Scientist: The target is the nitrogen fixation protein from Cereibacter changlensis.
Target sequence: MRFAVASQNFRTVTGHAGKTRRFLVFEATTGLPPQEVERFDLPKDQSIHAFRGDGPHPLDSVGVVIAASAGDGFIRRMAARGVVAVATAETDPALAVSGYLAGTLSPEAPHEHDDAEEACGCAQG
Starting binder: SIRRVKRQIRQIRRLQRQLRSNFKDNVQYLKRQIRKAKKEGSKGAKKQEKLLKYQLRAVKKAYRRNKKRYKREYRRLKRLLRRLEKKAAQ

A model of the two together, with the target as the first chain:
Amino acid sequence: MRFAVASQNFRTVTGHAGKTRRFLVFEATTGLPPQEVERFDLPKDQSIHAFRGDGPHPLDSVGVVIAASAGDGFIRRMAARGVVAVATAETDPALAVSGYLAGTLSPEAPHEHDDAEEACGCAQG
Amino acid sequence: SIRRVKRQIRQIRRLQRQLRSNFKDNVQYLKRQIRKAKKEGSKGAKKQEKLLKYQLRAVKKAYRRNKKRYKREYRRLKRLLRRLEKKAAQ
């Protein structure tokens, strides 16, 4: 399965998933180490927050999006595209991917709708 | 070219298998998280449960739509291949 991990610095799990234009992309199978296979660096108008169309989007290529935070609107839009969105306290991208597949991924505390509009890049990277 | 179309057919078959596998994994994850939220029962957990249930319904709907779309694309590529092979035999 392919995973997109929101990462403004390409090193740690960051950001509000809807506003984040940068993602580490992993290929992973249960029981094997995740492998980084690609990076997304989307133009400003291609974050999910800015993207209005129903047409193809780079995130359509993944089964799961992982971020430090994700707003309800982002989660609903990803689900409509067949993509599960997950917010997590885990800061290591590869561990976040493995944790999802193992069912052990730490939940994220601020799953509240109002704090999801902040750009995580300001604080994390 | 015939070679490119054959490659695209192999790719669509791979995508069909991945779609089914990813769907199973994601449904399992969402159902697990719904059970956890129900057991916790807090105000925040009830809000999370509602969003998780929405995700589960939407992911199921998207799966059915994408399954149909990939089947249609597979058929389109098969028809294109037949046309190209007929032209090459002339």

Colleague: All structures and binding effects here are computed, not measured, and could be mistaken.

Scientist: The binder's Asn26, in its first helix, touches target Val84 and hydrogen-bonds to target Tyr100 and the Gly63 backbone. Would Asn26Leu improve, impair or maintain binding?

Colleague: It likely maintains it. The pose shifts, and leucine lies against target Met1, Gly63 and Val84, perhaps offsetting the lost hydrogen bonds with nonpolar contact. The start remains the working design.

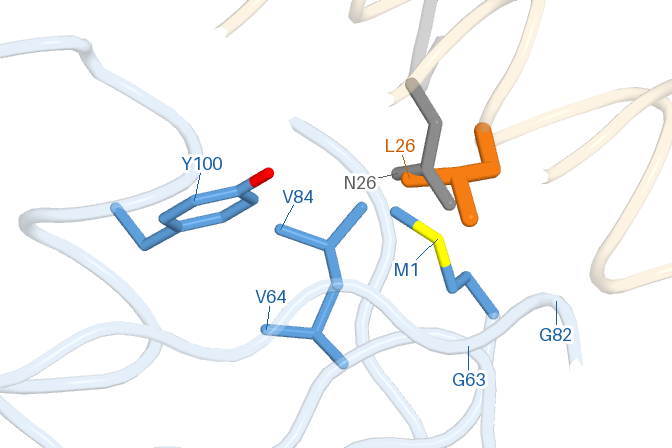
Asn26Leu near target Met1, Gly63, Val84 and Tyr100, with the old side chain gray, the new one orange and target residues blue. In every panel, a dashed line is a polar contact in that particular model; a bond that most other predictions lack is treated as absent in the text.

Scientist: Binder Asp25 rests against target Met1. Is Asp25Glu worth it?

Colleague: Probably, yes; a gain in binding is predicted. Glutamate keeps Met1, reaches target Leu101 and hydrogen-bonds to target Thr30. The charge is unchanged, so the extra reach probably helps. This becomes the working design.

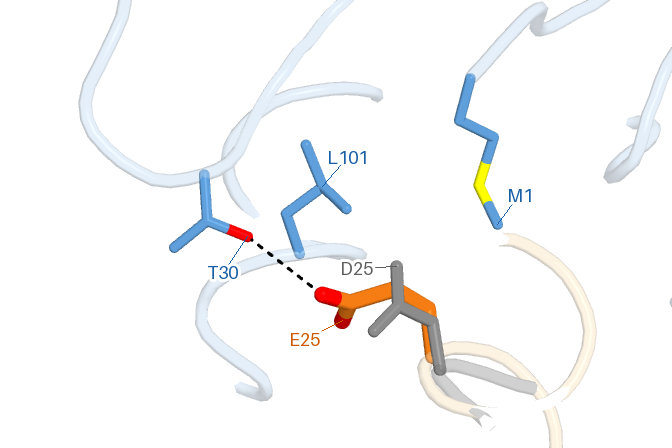
Asp25Glu with target Met1, Thr30 and Leu101.

Scientist: Binder Arg32 touches target Gly103, and Arg65, in the second helix, hydrogen-bonds to the target's Ala80 backbone. How does Arg32Ala/Arg65Tyr fare against the working design?

Colleague: About equally, by prediction, so neither is kept. Ala32 has no lasting contact and Tyr65 only grazes target Asp54. The pose shifts, and new contacts with target Arg2 and Ser61 may compensate.

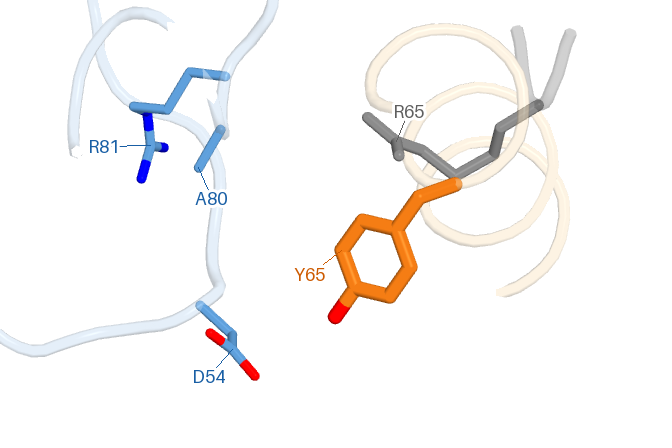
Arg65Tyr with target Asp54, Ala80 and Arg81.

Scientist: Neither Gln18 nor Lys47 of the binder contacts the target steadily. What would Gln18Leu/Lys47Arg do to binding?

Colleague: Likely improve it, and both carry forward. Leu18 settles against target Arg2, whose long side chain offers some nonpolar surface. Arg47 still makes no steady contact, so leucine is the likelier contributor, though neither is tested alone.

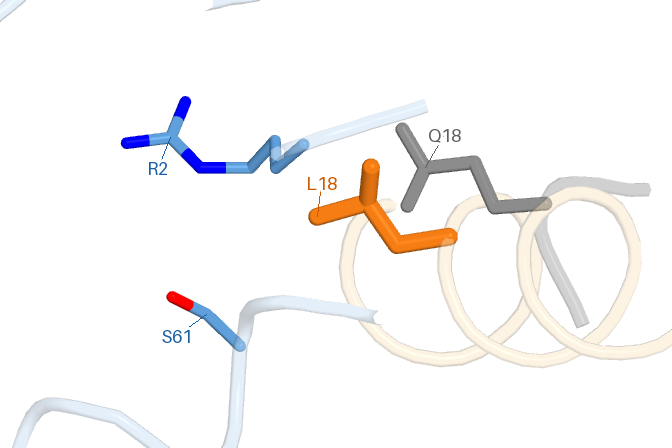
Gln18Leu with target Arg2 and Ser61.

Scientist: Binder Ser21 brushes target Met1, while Ala58 and Ala62 meet target Ala79 and Arg81, respectively. Is Ser21Leu/Ala58Arg/Ala62Ile worthwhile?

Colleague: Probably not; predicted binding falls sharply, and all are dropped. No reliable arrangement of the complex emerges, so contacts can't explain it. Larger residues may crowd the target helix around Ala79.

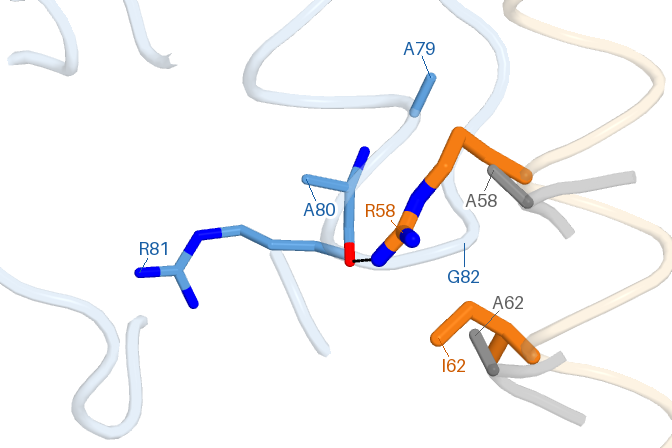
Ala62Ile and Ala58Arg with target Ala79, Ala80, Arg81 and Gly82.

Scientist: Binder Leu51 lies against target Ile75 and Arg76, and Ala58 against Ala79. How does Leu51Arg/Ala58Tyr compare?

Colleague: Far worse in the prediction, so it is set aside. Arg51 forms a salt bridge with target Asp72 and keeps Ile75, while Tyr58 still meets Ala79. But binder Tyr29 loses target Val84, and Gln55 loses Ala79. Bulk at 58 is again a suspect, though unproven.

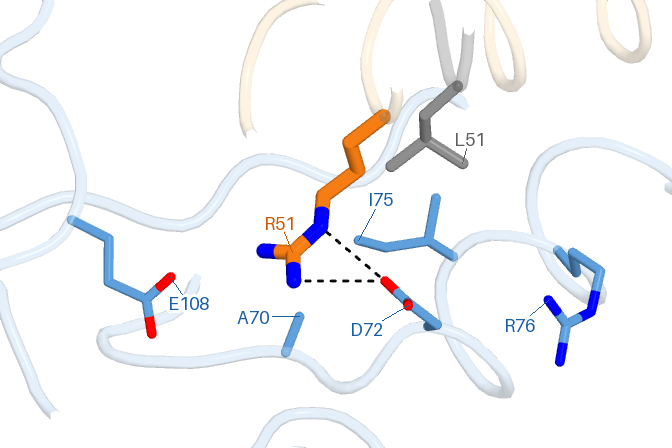
Leu51Arg with target Asp72, Ile75 and Arg76.

Scientist: Binder Leu18 touches target Arg2; Asn22 touches target Gly63 and hydrogen-bonds to the Ser61 backbone. Your estimate for Leu18Met/Asn22Ile?

Colleague: It likely impairs binding, so the working design stands. Met18 leaves Arg2 and merely skims Ser61. Ile22 keeps Gly63, but its side chain cannot hydrogen-bond. Either loss could matter.

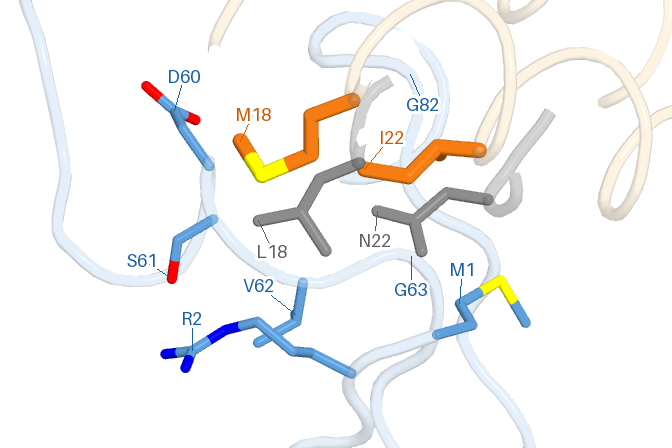
Asn22Ile and Leu18Met with target Arg2, Ser61 and Gly63.

Scientist: Binder Glu25 contacts target Met1 and Leu101, while Gln28 has no steady partner. Is Glu25Asp/Gln28Arg worth making?

Colleague: Probably not; a large drop in binding is predicted, and both are discarded. The shorter Asp25 loses Leu101, and Arg28 finds no partner. That fits the earlier benefit of length at 25, though arginine may share responsibility.

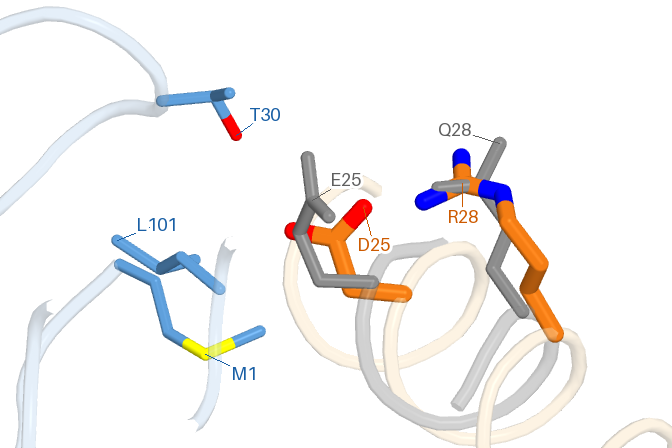
Glu25Asp and Gln28Arg with target Met1, Thr30 and Leu101.

Scientist: Binder Leu51 touches target Ile75 and Arg76, and Gln55 touches Ile75 and Ala79. How does Leu51Ser/Gln55Ile do?

Colleague: It is predicted to fare worse and isn't kept. Ser51 only brushes target Ala109 and Pro110, while Ile55 retains just Ala79. Uncovering the nonpolar Ile75 may be costly, and binder Asn26 also loses its bond to target Tyr100.

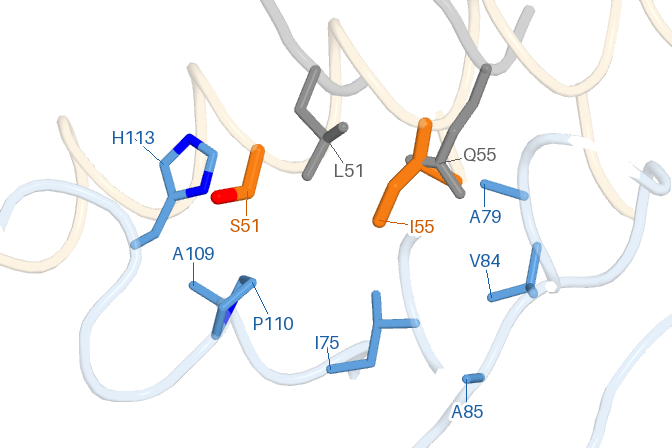
Gln55Ile and Leu51Ser with target Ile75, Ala79, Ala109 and Pro110.

Scientist: Binder Asn26 still touches target Val84 and bonds to Gly63 and Tyr100; Asn66 grazes target Arg81. Would Asn26Glu/Asn66Ile help, hurt or change nothing?

Colleague: Likely hurt, so neither stays. The pose shifts and Ile66 rests on Arg81. Glu26 loses the hydrogen bonds and places a charge against the target's nonpolar Met1 and Val84, plausibly a poor match.

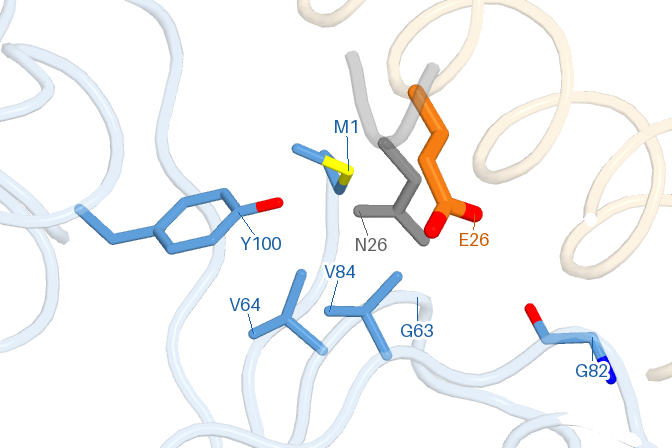
Asn26Glu with target Met1, Gly63, Val84 and Tyr100.

Scientist: Binder Leu19 has no steady contact, and Ala62 sits against target Arg81. What about Leu19Met/Ala62Gly, worth it?

Colleague: Probably, yes; stronger binding is expected, and both join the working design. Met19 reaches target Asp60, and Gly62 lightly meets the target from Ala79 to Gly82. The pose shifts, and binder Arg14 gains a salt bridge with target Glu38. Removing a side chain may let the helix settle differently, but methionine could contribute too.

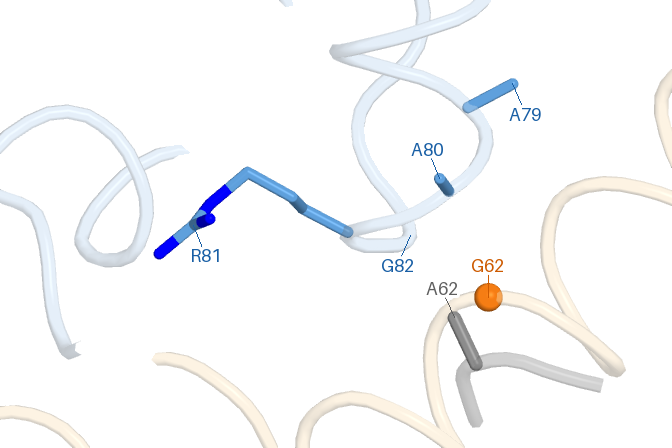
Ala62Gly with target Ala79, Ala80, Arg81 and Gly82.

Scientist: Binder Leu15 touches target Ser61, and Met19 touches Asp60. Briefly, how does Leu15His/Met19Lys fare?

Colleague: About equally in the prediction, so the working design is unchanged. His15 skims the target around Pro58 and Ser61. Lys19 stays against Asp60 without a salt bridge, suggesting that a long chain matters more there than charge.

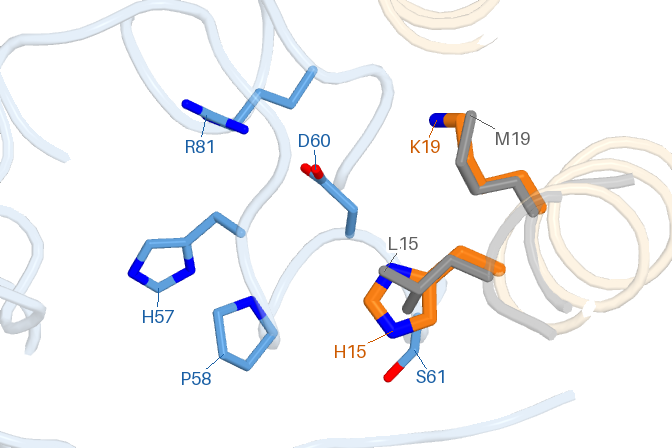
Leu15His and Met19Lys with target Pro58, Asp60 and Ser61.

Scientist: Binder Leu15 touches target Ser61. Asn26 meets target Met1 and bonds to the Gly63 backbone; Tyr29 contacts target Tyr100 and Leu101, bonding to the Tyr100 backbone. Your estimate for Leu15Met/Asn26Leu/Tyr29His?

Colleague: It likely improves binding, and all carry forward. Flexible Met15 spreads across target Pro58, Asp60 and Ser61. Leu26 gives up the hydrogen bond but adds target Val84, and His29 preserves tyrosine's contacts. Broader packing may explain it. Asn26Leu alone was neutral in the starting design, so any benefit from it may depend on its surroundings.

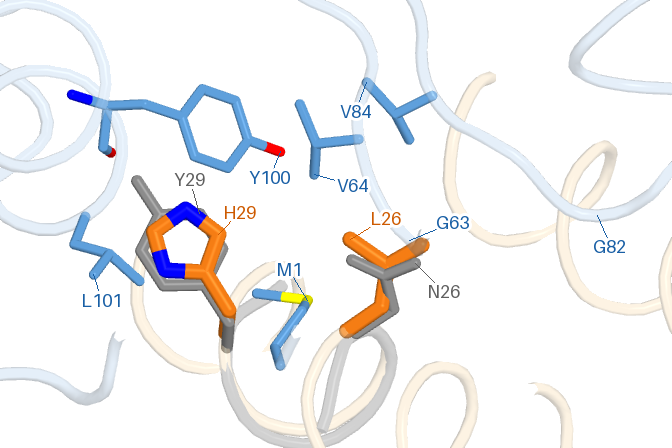
Asn26Leu and Tyr29His with target Met1, Gly63, Val84, Tyr100 and Leu101.

Scientist: Binder Tyr63 grazes target Arg81 and Gly82. Arg69 touches target Gly55 and forms a salt bridge and backbone hydrogen bond with Asp54, but sits near the positive Arg81. Is Tyr63Ala/Arg69Leu worth it?

Colleague: Not for binding; no change is expected, and neither is adopted. Ala63 keeps the light contacts, while Leu69 lies along target Asp54, Gly55 and Pro56. Added packing and relieved repulsion may balance the lost bonds.

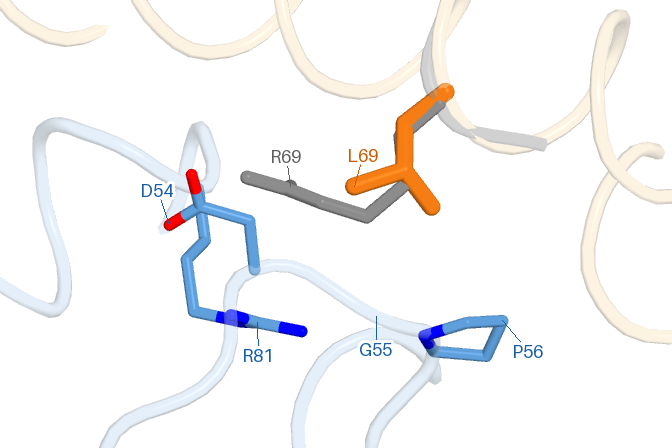
Arg69Leu with target Asp54, Gly55, Pro56 and Arg81.

Scientist: Binder Lys36 brushes target Ala102, and Leu51 now has no steady contact. How does Lys36Tyr/Leu51Ile compare?

Colleague: Predicted binding is about equal, so the working design holds. Neither new residue engages the target steadily; both positions appear peripheral in this pose.

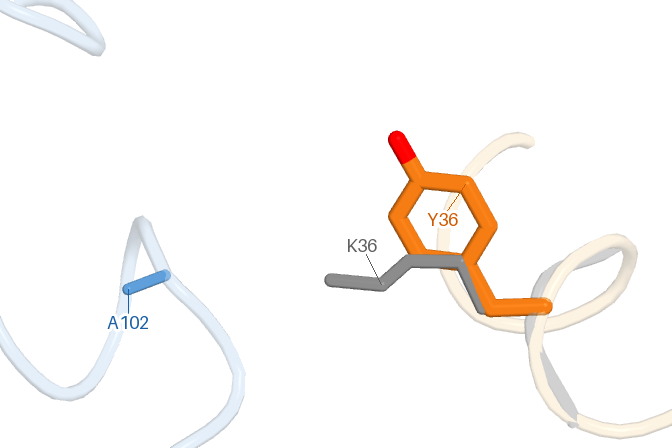
Lys36Tyr with target Ala102.

Scientist: Binder Met19 touches target Asp60, His29 holds Tyr100 and Leu101, and Gly62 skims Ala79 to Gly82. What would Met19Asn/His29Tyr/Gly62Ala do?

Colleague: Likely impair binding severely, so all are dropped. Tyr29 matches histidine's contacts, but the shorter Asn19 loses Asp60, and Ala62 presses on target Arg81. Binder Asn66 also loses its bond to Asp60. Positions 19 and 62 are the likelier causes, though they can't be separated.

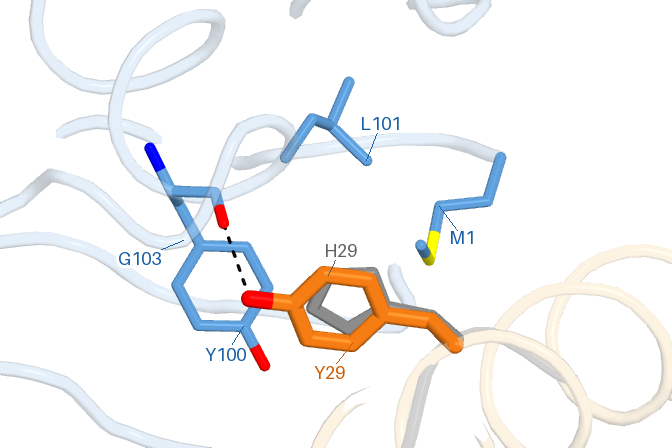
His29Tyr with target Met1, Tyr100, Leu101 and Gly103.

Scientist: Binder Leu51 still has no steady partner. Is Leu51Tyr worthwhile?

Colleague: Not for binding; no change is predicted, and leucine stays. Tyrosine makes no lasting contact either, presumably because this position now lies outside the interface.

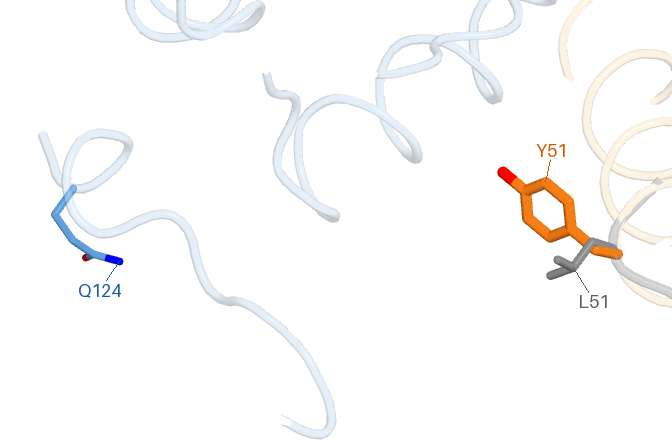
Leu51Tyr with target Gln124.

Scientist: Binder Arg14 forms a salt bridge with target Glu38 while sitting near the positive Arg2, and Gly62 skims target Ala79 to Gly82. How does Arg14Gln/Gly62Tyr fare?

Colleague: Far worse, by prediction, and it isn't kept. Gln14 loses the bridge. Tyr62 lies against target Ala80, Arg81 and Gly82, but binder Met15 loses target Pro58 and Met19 loses Asp60. The ring may push the binder out of position, though the missing bridge could also count.

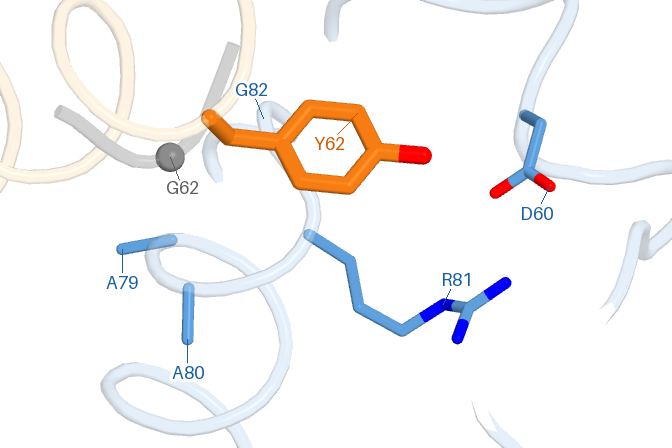
Gly62Tyr with target Asp60, Ala80, Arg81 and Gly82.

Scientist: Which design is best overall?

Colleague: The one carrying Leu15Met/Gln18Leu/Leu19Met/Asp25Glu/Asn26Leu/Tyr29His/Lys47Arg/Ala62Gly. It is predicted to bind far better than the start, with a confidently modelled interface.
Final sequence: SIRRVKRQIRQIRRMQRLMRSNFKELVQHLKRQIRKAKKEGSKGAKRQEKLLKYQLRAVKKGYRRNKKRYKREYRRLKRLLRRLEKKAAQ

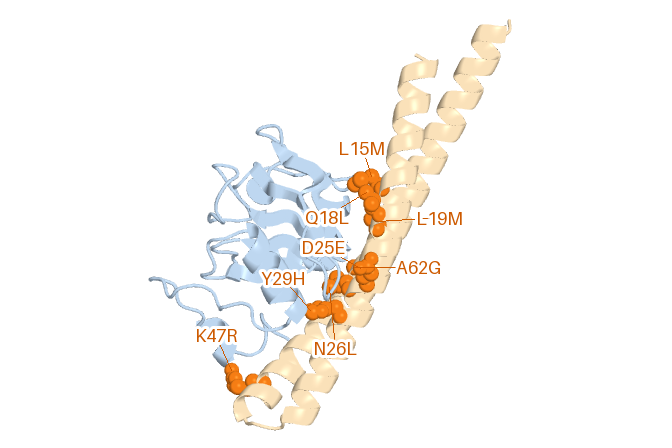
The final complex, with the target pale blue, the binder pale orange and side chains that differ from the start as orange spheres.

Scientist: What does this target want from a binder?

Colleague: In the binder's first helix, the predictions favor long or nonpolar side chains at 15, 18 and 19, covering target Arg2, Pro58, Asp60 and Ser61. They favor Arg14 beside target Glu38, Asn22 bonding to the target backbone, and glutamate's reach at 25 near target Met1. Leucine at 26 suits target Met1 and Val84, and a hydrogen-bonding ring at 29 suits Tyr100 and Leu101.

In the second helix, they favor glycine at 62, with Asn66 and Tyr70 bonding to target Asp60. Either arginine or leucine serves at 69, and position 51 matters little in the final pose.

They disfavor shortening 19 or 25, a negative charge at 26, bulk at 58, and any side chain replacing Gly62. Most of that comes from combined replacements; only the predicted gain from Asp25Glu is isolated.